Side-chain replacements in a nanobody modelled against a ubiquitin-like domain

The target is a ubiquitin-like domain-containing protein from a Gemmatimonadaceae bacterium, and the binder is a nanobody of 118 residues. All structures and changes in binding described here come from computation, not experiment.

Target sequence: MTSIPFVQSLRTTRDVIRVGDANGAALYVRVEVPDVWDVVRVAASPDASVQSVKSAALAELVPGAEERAWVIKLRGFEVLDESRSLTQAGAVNGTIFLLTHRRRRAVK

Starting nanobody: QVQLQESGGGLVQAGGSLRLSCAASGYTVSDFTNGWYRQAPGKEREFVAAIFDDGETYYADSVKGRFTISRDNAKNTVYLQMNSLKPEDTAVYYCAARDPDRGRGGYWGQGTQVTVSS

Modelled complex:
């Protein structure tokens, strides 16, 4: 595997990532990851946690990511309690999450 | 075929404003994820702003409150209004577009230079 440039090589070929064992109803959401100019589509049980969706997106698009360094947002606001289910956090079918790195400047 | 053409870059004094335009063809801007990225010399390309197909907008923390992304669907054009410019905003700005329903394929413009002098 050659090194992966920022924008041009972090492409997933999967159409949909599954989170949880939804034997029936699933929420179809997508996780936009601007740091790598990419997106994953996720089919998740409504009871799945926001954290599990975040983890699945990072595993696909940013393998080896330290998850605490990444923020998942809904409608412009960080989801502070990632243990909440998708529905508790306010996700519906078609919801777009933003997942981005917490970049902090070095402070001396 | 998708084509993106940036315009509106230039030299501006710190505290000034510029509006960048991205004229798009080969797709409808309201159907895609559209964004702006920038690259300063010696640095990696970094995210600036995005407008999603549903109209939601997101910004990098460094530009939030100063920059506004928008689109004009009749002109098939995406804009970046840049206010309160700082020397650290100096970079080549790239328009980007991607089909949100496909797991491959993105498009980039050629870039437009923005230079902010103190």

Numbering is sequential along each chain, not by an antibody scheme. The target's site is a face of strands and loops that mixes hydrophobic residues (P34, W37, V39, I96, L98) with charged ones (R30, E32, D38, R41, K73), bordered by a segment near the N-terminus. Each mutant is built on the baseline, the best design up to that point.

The first mutant carries D53->W and Y58->D in CDR2. The binder's D53 forms a salt bridge with target R30, while Y58 hydrogen-bonds to the target backbone at R75 and lies against G76 and L98. The mutant's predicted grip loosens greatly, and no reliable pose emerges. Giving up a charge pair and an aromatic contact together may be too costly.

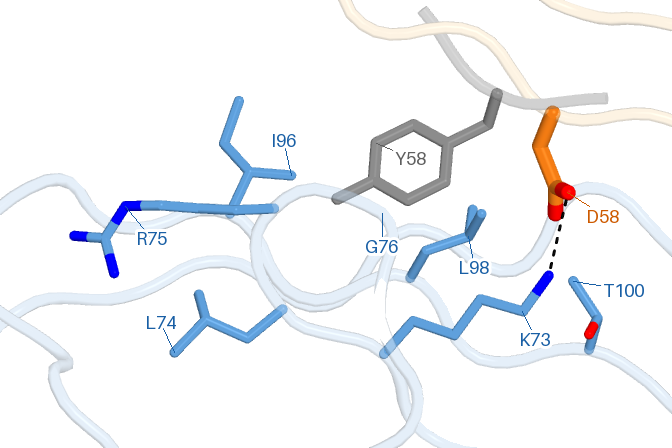
Y58->D near target R75, G76 and L98, with the old side chain gray, the new one orange and target residues blue. Here and below, any dashes link polar atoms that lie close in one sampled model; some don't hold up in repeat predictions, and the text doesn't count them.

The binder is next altered by A96->I and R104->E, where the alanine rests on target W37 and the arginine grazes target R11. Its modelled grip is thereby loosened. I96 of the binder still meets W37 and E104 brushes target T12, but the pose shifts and framework W108 loses W37. The larger residue at 96 may be pushing the partners apart.

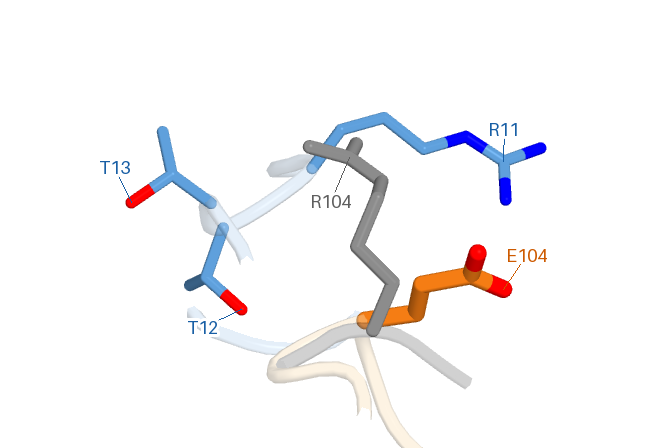
R104->E beside target R11, T12 and T13.

Another mutant combines R102->G and G103->K in CDR3. R102 only skims target R11, to which G103 makes a backbone hydrogen bond. Predicted binding is on par with the baseline, which stays. In a shifted pose, G102 grazes target R14 and V39, and K103 rests against T13 but near the like charge of R41. Binder D101 loses its salt bridge with R41, so gains and losses may cancel.

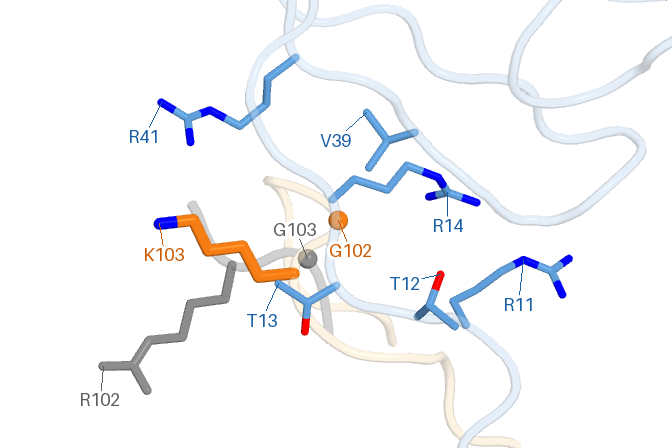
R102->G and G103->K among target R11, T13, R14 and R41.

The replacements A96->F, G103->T and G105->K affect the alanine against target W37, the glycine bonded to target R11 and a glycine with no steady contact. This binder shows a large loss of predicted affinity and cannot be placed with confidence. Crowding beside W37 is plausible, though lost loop flexibility could also contribute.

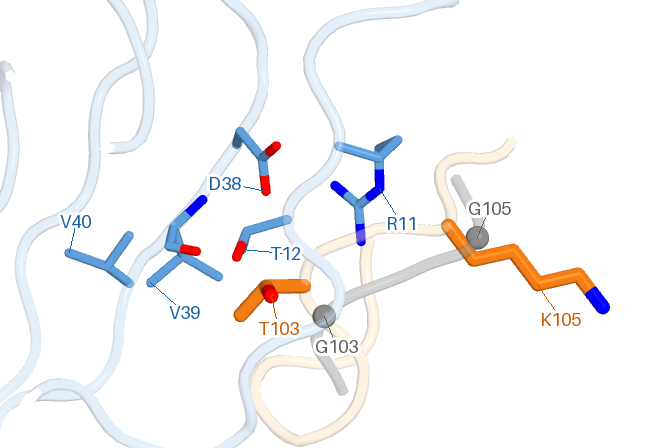
G103->T and G105->K laid onto the baseline pose, near target R11, D38 and V39.

T33->F and D101->S change a threonine that hydrogen-bonds to target E32 and touches W37, and the aspartate paired with target R41. They are predicted to make the binder far less potent at binding. No dependable pose results; a ring may not fit where the threonine sits, and the charge pair is removed as well.

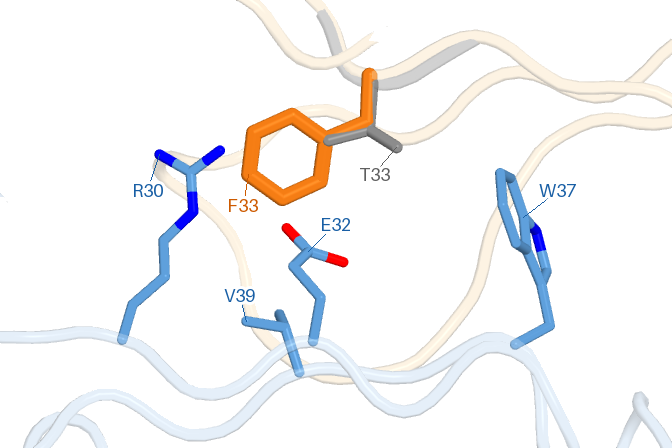
T33->F laid onto the baseline pose, near target E32 and W37.

The next mutant carries N34->W, G103->L, G105->Y and G106->S. N34 and G106 graze target W37, G103 bonds to target R11, and G105 has no steady partner. The computed grip loosens. L103 settles against target V39 and R41, while the other new residues make only glancing contacts. The pose moves, and the loss of binder T33's bond to E32 and D101's to R41 may outweigh the added packing.

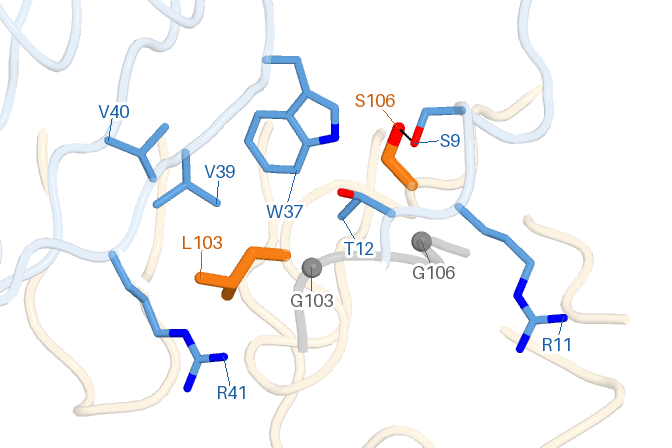
G103->L and G106->S near target S9, W37, V39 and R41.

The binder is then altered by T33->V, D53->E, E56->Q and Y58->E. On the target, T33 meets E32 and W37, D53 pairs with R30, E56 skims R75 and I96, and Y58 contacts R75, G76 and L98. The predicted grip tightens, and this mutant becomes the baseline. V33 keeps the W37 contact, E53 keeps the salt bridge and Q56 remains peripheral. E58 hydrogen-bonds to the backbone of G76 while still touching L98, and binder P100 gains a backbone bond to target R41. Valine's threonine-like shape and an acid near the target's basic K73 and R75 both seem suitable, but no replacement can be credited alone.

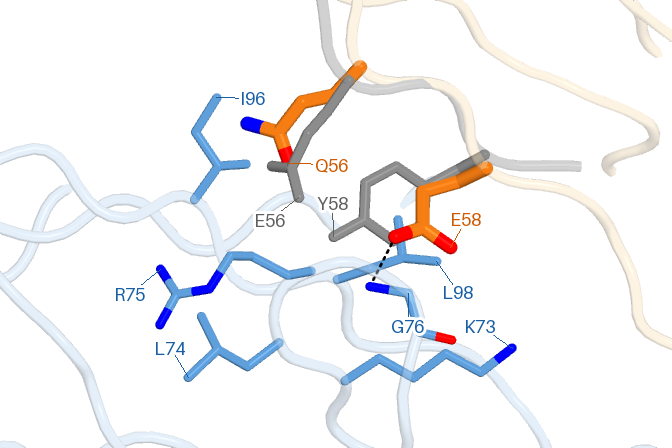
Y58->E and E56->Q near target K73, R75, G76 and L98.

V33->Y and E53->D change the residues facing target W37 and R30, respectively. Modelled binding is far weaker than the baseline's, with no trustworthy pose. Since aspartate at 53 pairs with R30 in the starting design, suspicion falls on the tyrosine's bulk.

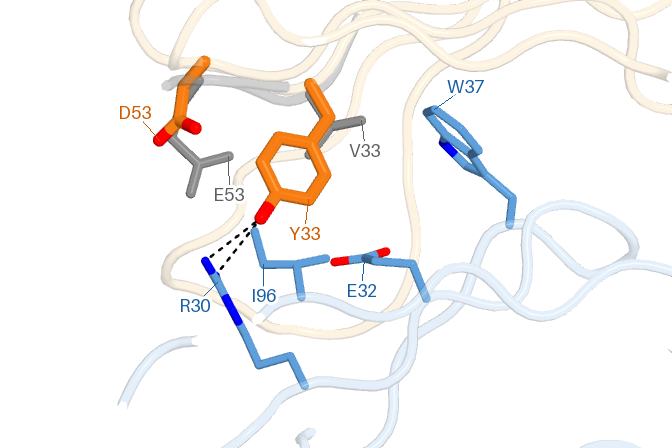
V33->Y and E53->D near target R30, E32 and W37.

Y59->R and Y107->W replace a tyrosine that brushes target K73 and one with no steady contact. The binder shows essentially no change in predicted affinity, and the baseline stands. Neither new residue engages the target steadily, which may explain the indifference, although binder R104 gains a salt bridge with target D38.

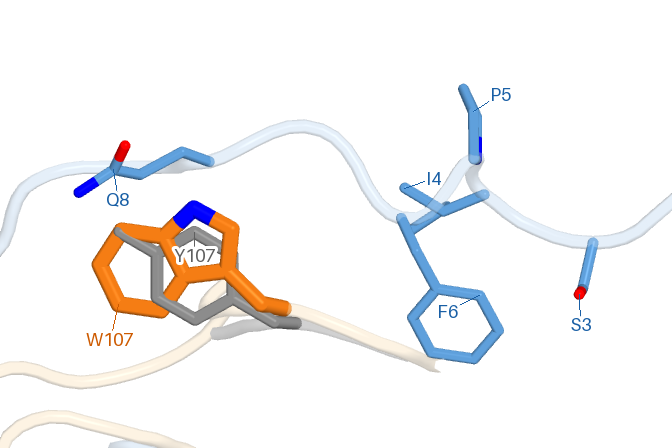
Y107->W near target P5, F6 and Q8.

A96->Y, G105->I and G106->M enlarge the alanine against target W37 and glycines that graze target V7 and W37. The binder is expected to be much less potent, and no convincing complex forms in the model. Space around W37 again looks limited.

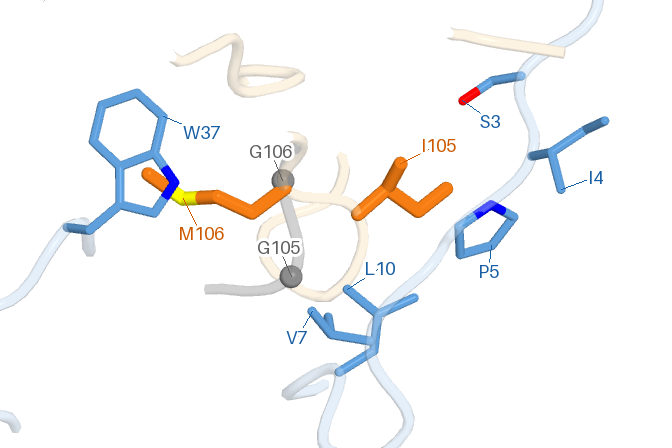
G105->I and G106->M laid onto the baseline pose, near target V7, L10 and W37.

Next come F52->Y, E53->Q and Y107->T. F52 lies against target E32, E53 pairs with R30, and Y107 has no steady contact. The predicted grip neither tightens nor loosens, so none is kept. Y52 reaches target L98 as well as E32, Q53 hydrogen-bonds to R30, and T107 stays free. As the pose shifts, binder Q56 engages target I96 and L98 and binder P100 bonds to R30, but P100 and D101 lose R41, apparently an even trade.

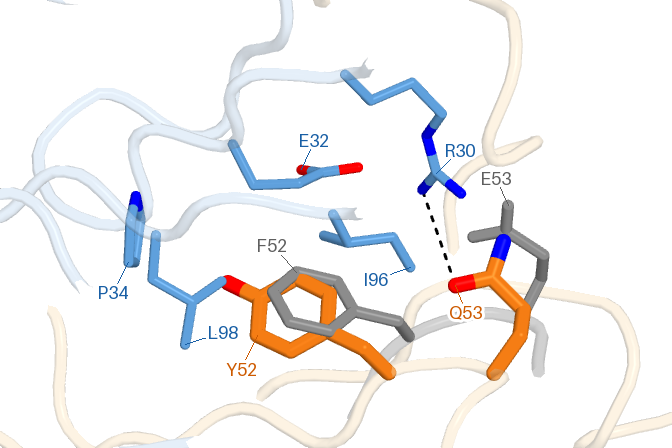
F52->Y and E53->Q near target R30, E32 and L98.

The binder is altered by F52->K, E53->Q, R98->F and Y107->M. F52 and E53 meet target E32 and R30, Y107 is free, and R98 forms a salt bridge with E32 while lying along W37 and V39. The computed grip is greatly loosened, leaving no reliable pose. Glutamine at 53 was tolerated before, so losing the ring at 52 or the arginine at 98 is a likelier cause.

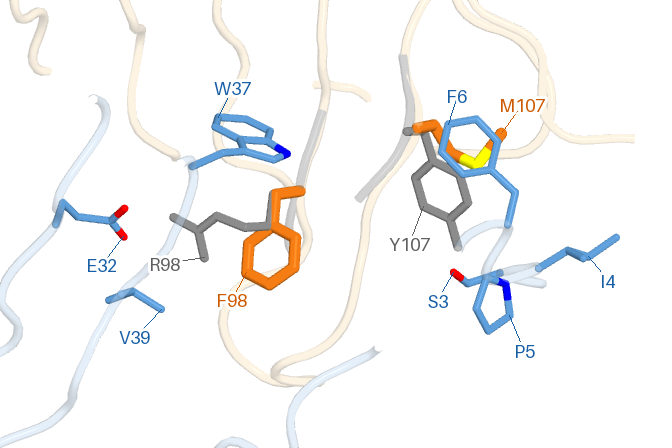
R98->F and Y107->M laid onto the baseline pose, with target F6, E32, W37 and V39.

Another mutant joins F52->Y, at the ring against target E32, with G105->P, at a glycine skimming target V7. Its predicted binding is stronger, and it becomes the baseline. Y52 adds target L98, while P105 nestles against Q8 and L10 and makes a backbone hydrogen bond to W37. Binder R104 now touches target S9 and W37 and pairs with D38, though the bonds from P100 and D101 to R41 disappear. Proline may hold CDR3 in a useful shape, but it is never tested alone.

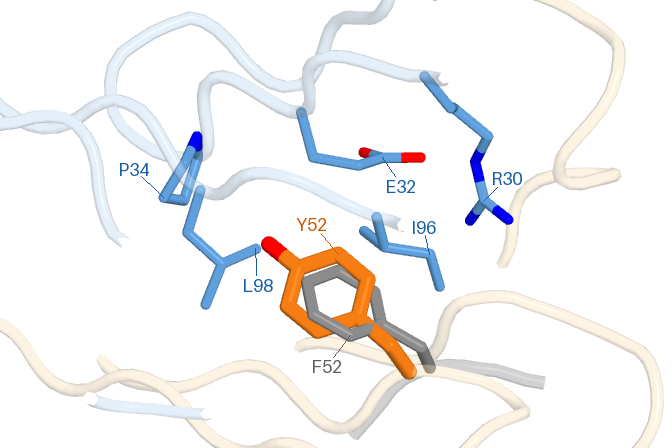
F52->Y near target E32, P34 and L98.

D54->T, A96->D and A97->L follow. D54 grazes target I96, while binder A96 rests on target W37 and A97 brushes it. The mutant shows a large loss of predicted affinity. T54 remains marginal and L97 reaches target F6, but D96 has no steady contact. The pose shifts, parting binder Y52, E58 and R104 from target L98, K73 and S9, respectively. A charge probably suits the spot beside W37 poorly.

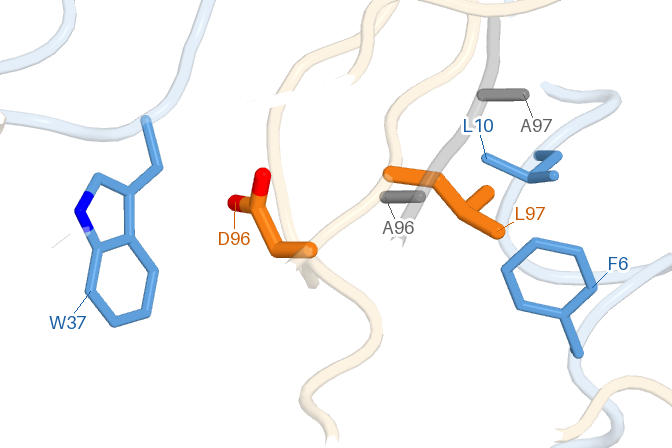
A96->D and A97->L near target F6, L10 and W37.

V33->G, D54->Y and D101->S replace the valine against target W37 and aspartates that now only skim target I96 and R41. They are predicted to render the binder far less potent, and its placement is uncertain. Glycine may leave a gap beside W37, although the other replacements could share the blame.

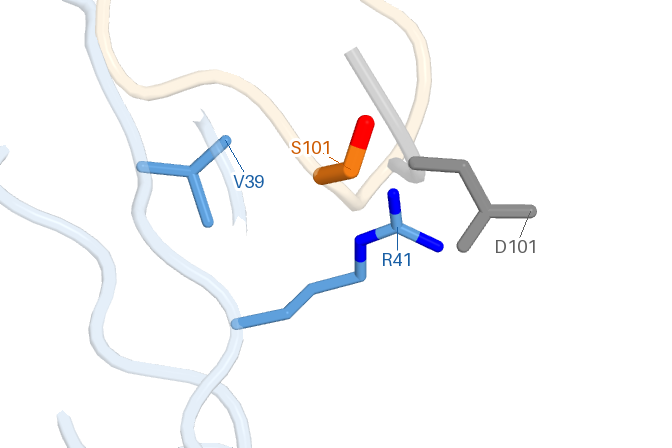
D101->S laid onto the baseline pose, near target V39 and R41.

The next mutant carries E58->Y and D101->T. In this baseline E58 forms a salt bridge with target K73 and touches T100, while D101 grazes R41. The modelled grip loosens. Y58 lies against target P34 and T100, T101 still grazes R41, and binder R104 loses target S9. The ring's packing probably fails to repay the lost charge pair.

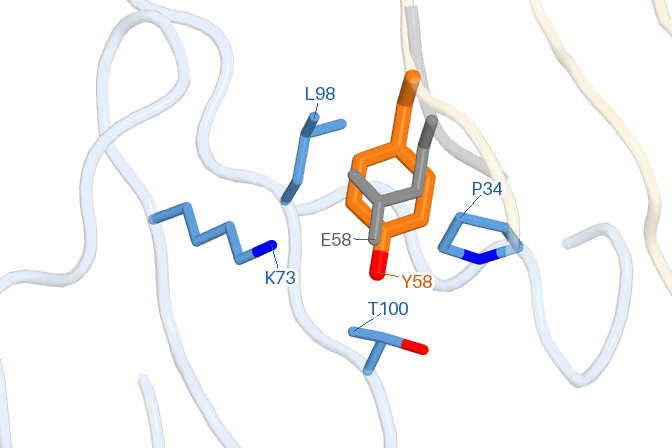
E58->Y near target P34, K73 and T100.

The binder is altered by F32->W, E53->D and R102->Q. F32 has no steady contact, E53 pairs with target R30, and R102 brushes target V39. The predicted grip tightens, and all three are carried forward. W32 still makes no steady contact, D53 preserves the salt bridge, and Q102 hydrogen-bonds to target R14. A neutral amide may suit this arginine-rich edge better than another positive charge; the contacts reveal no role for the tryptophan.

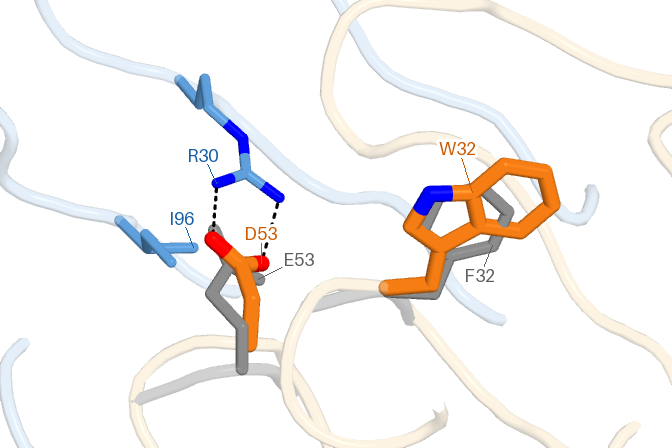
E53->D and F32->W, with target R30 and I96.

This mutant is the best overall, with a confidently modelled interface and far stronger predicted binding than the start. It differs by F32->W, T33->V, F52->Y, E56->Q, Y58->E, R102->Q and G105->P, with position 53 back at aspartate.

Final nanobody: QVQLQESGGGLVQAGGSLRLSCAASGYTVSDWVNGWYRQAPGKEREFVAAIYDDGQTEYADSVKGRFTISRDNAKNTVYLQMNSLKPEDTAVYYCAARDPDQGRPGYWGQGTQVTVSS

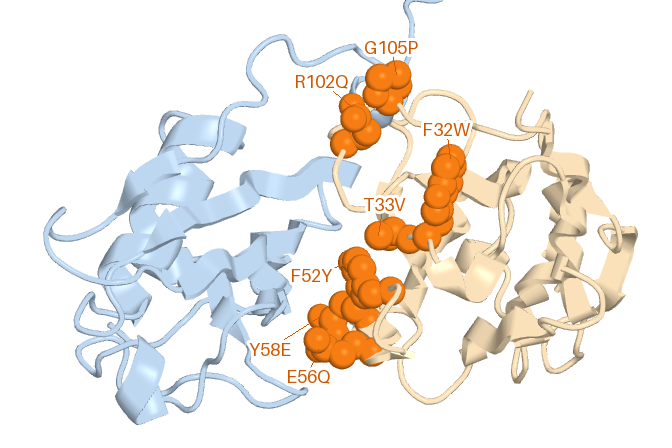
The whole final complex, with the target pale blue, the binder pale orange and side chains that differ from the start as orange spheres.

The predictions favor a binder that closely surrounds target W37, using valine at 33 and alanine at 96 alongside Y37, R98, R104, P105 and W108. They favor complementary charges around that center: binder R98 with target E32, R104 with D38, E58 with K73, and an acid at 53 with R30, where glutamine is also tolerated. The binder's Y52 covers target E32 and L98, its Q102 offers a neutral partner to R14, and its P105 fits against Q8 and L10. Positions 59 and 107 appear permissive, and the salt bridge to target R41 seems dispensable. Because every mutant combines replacements, these preferences remain inferences, but the predictions argue against rings or glycine at 33, anything larger or charged at 96, and giving up the ring at 52 together with the arginine at 98.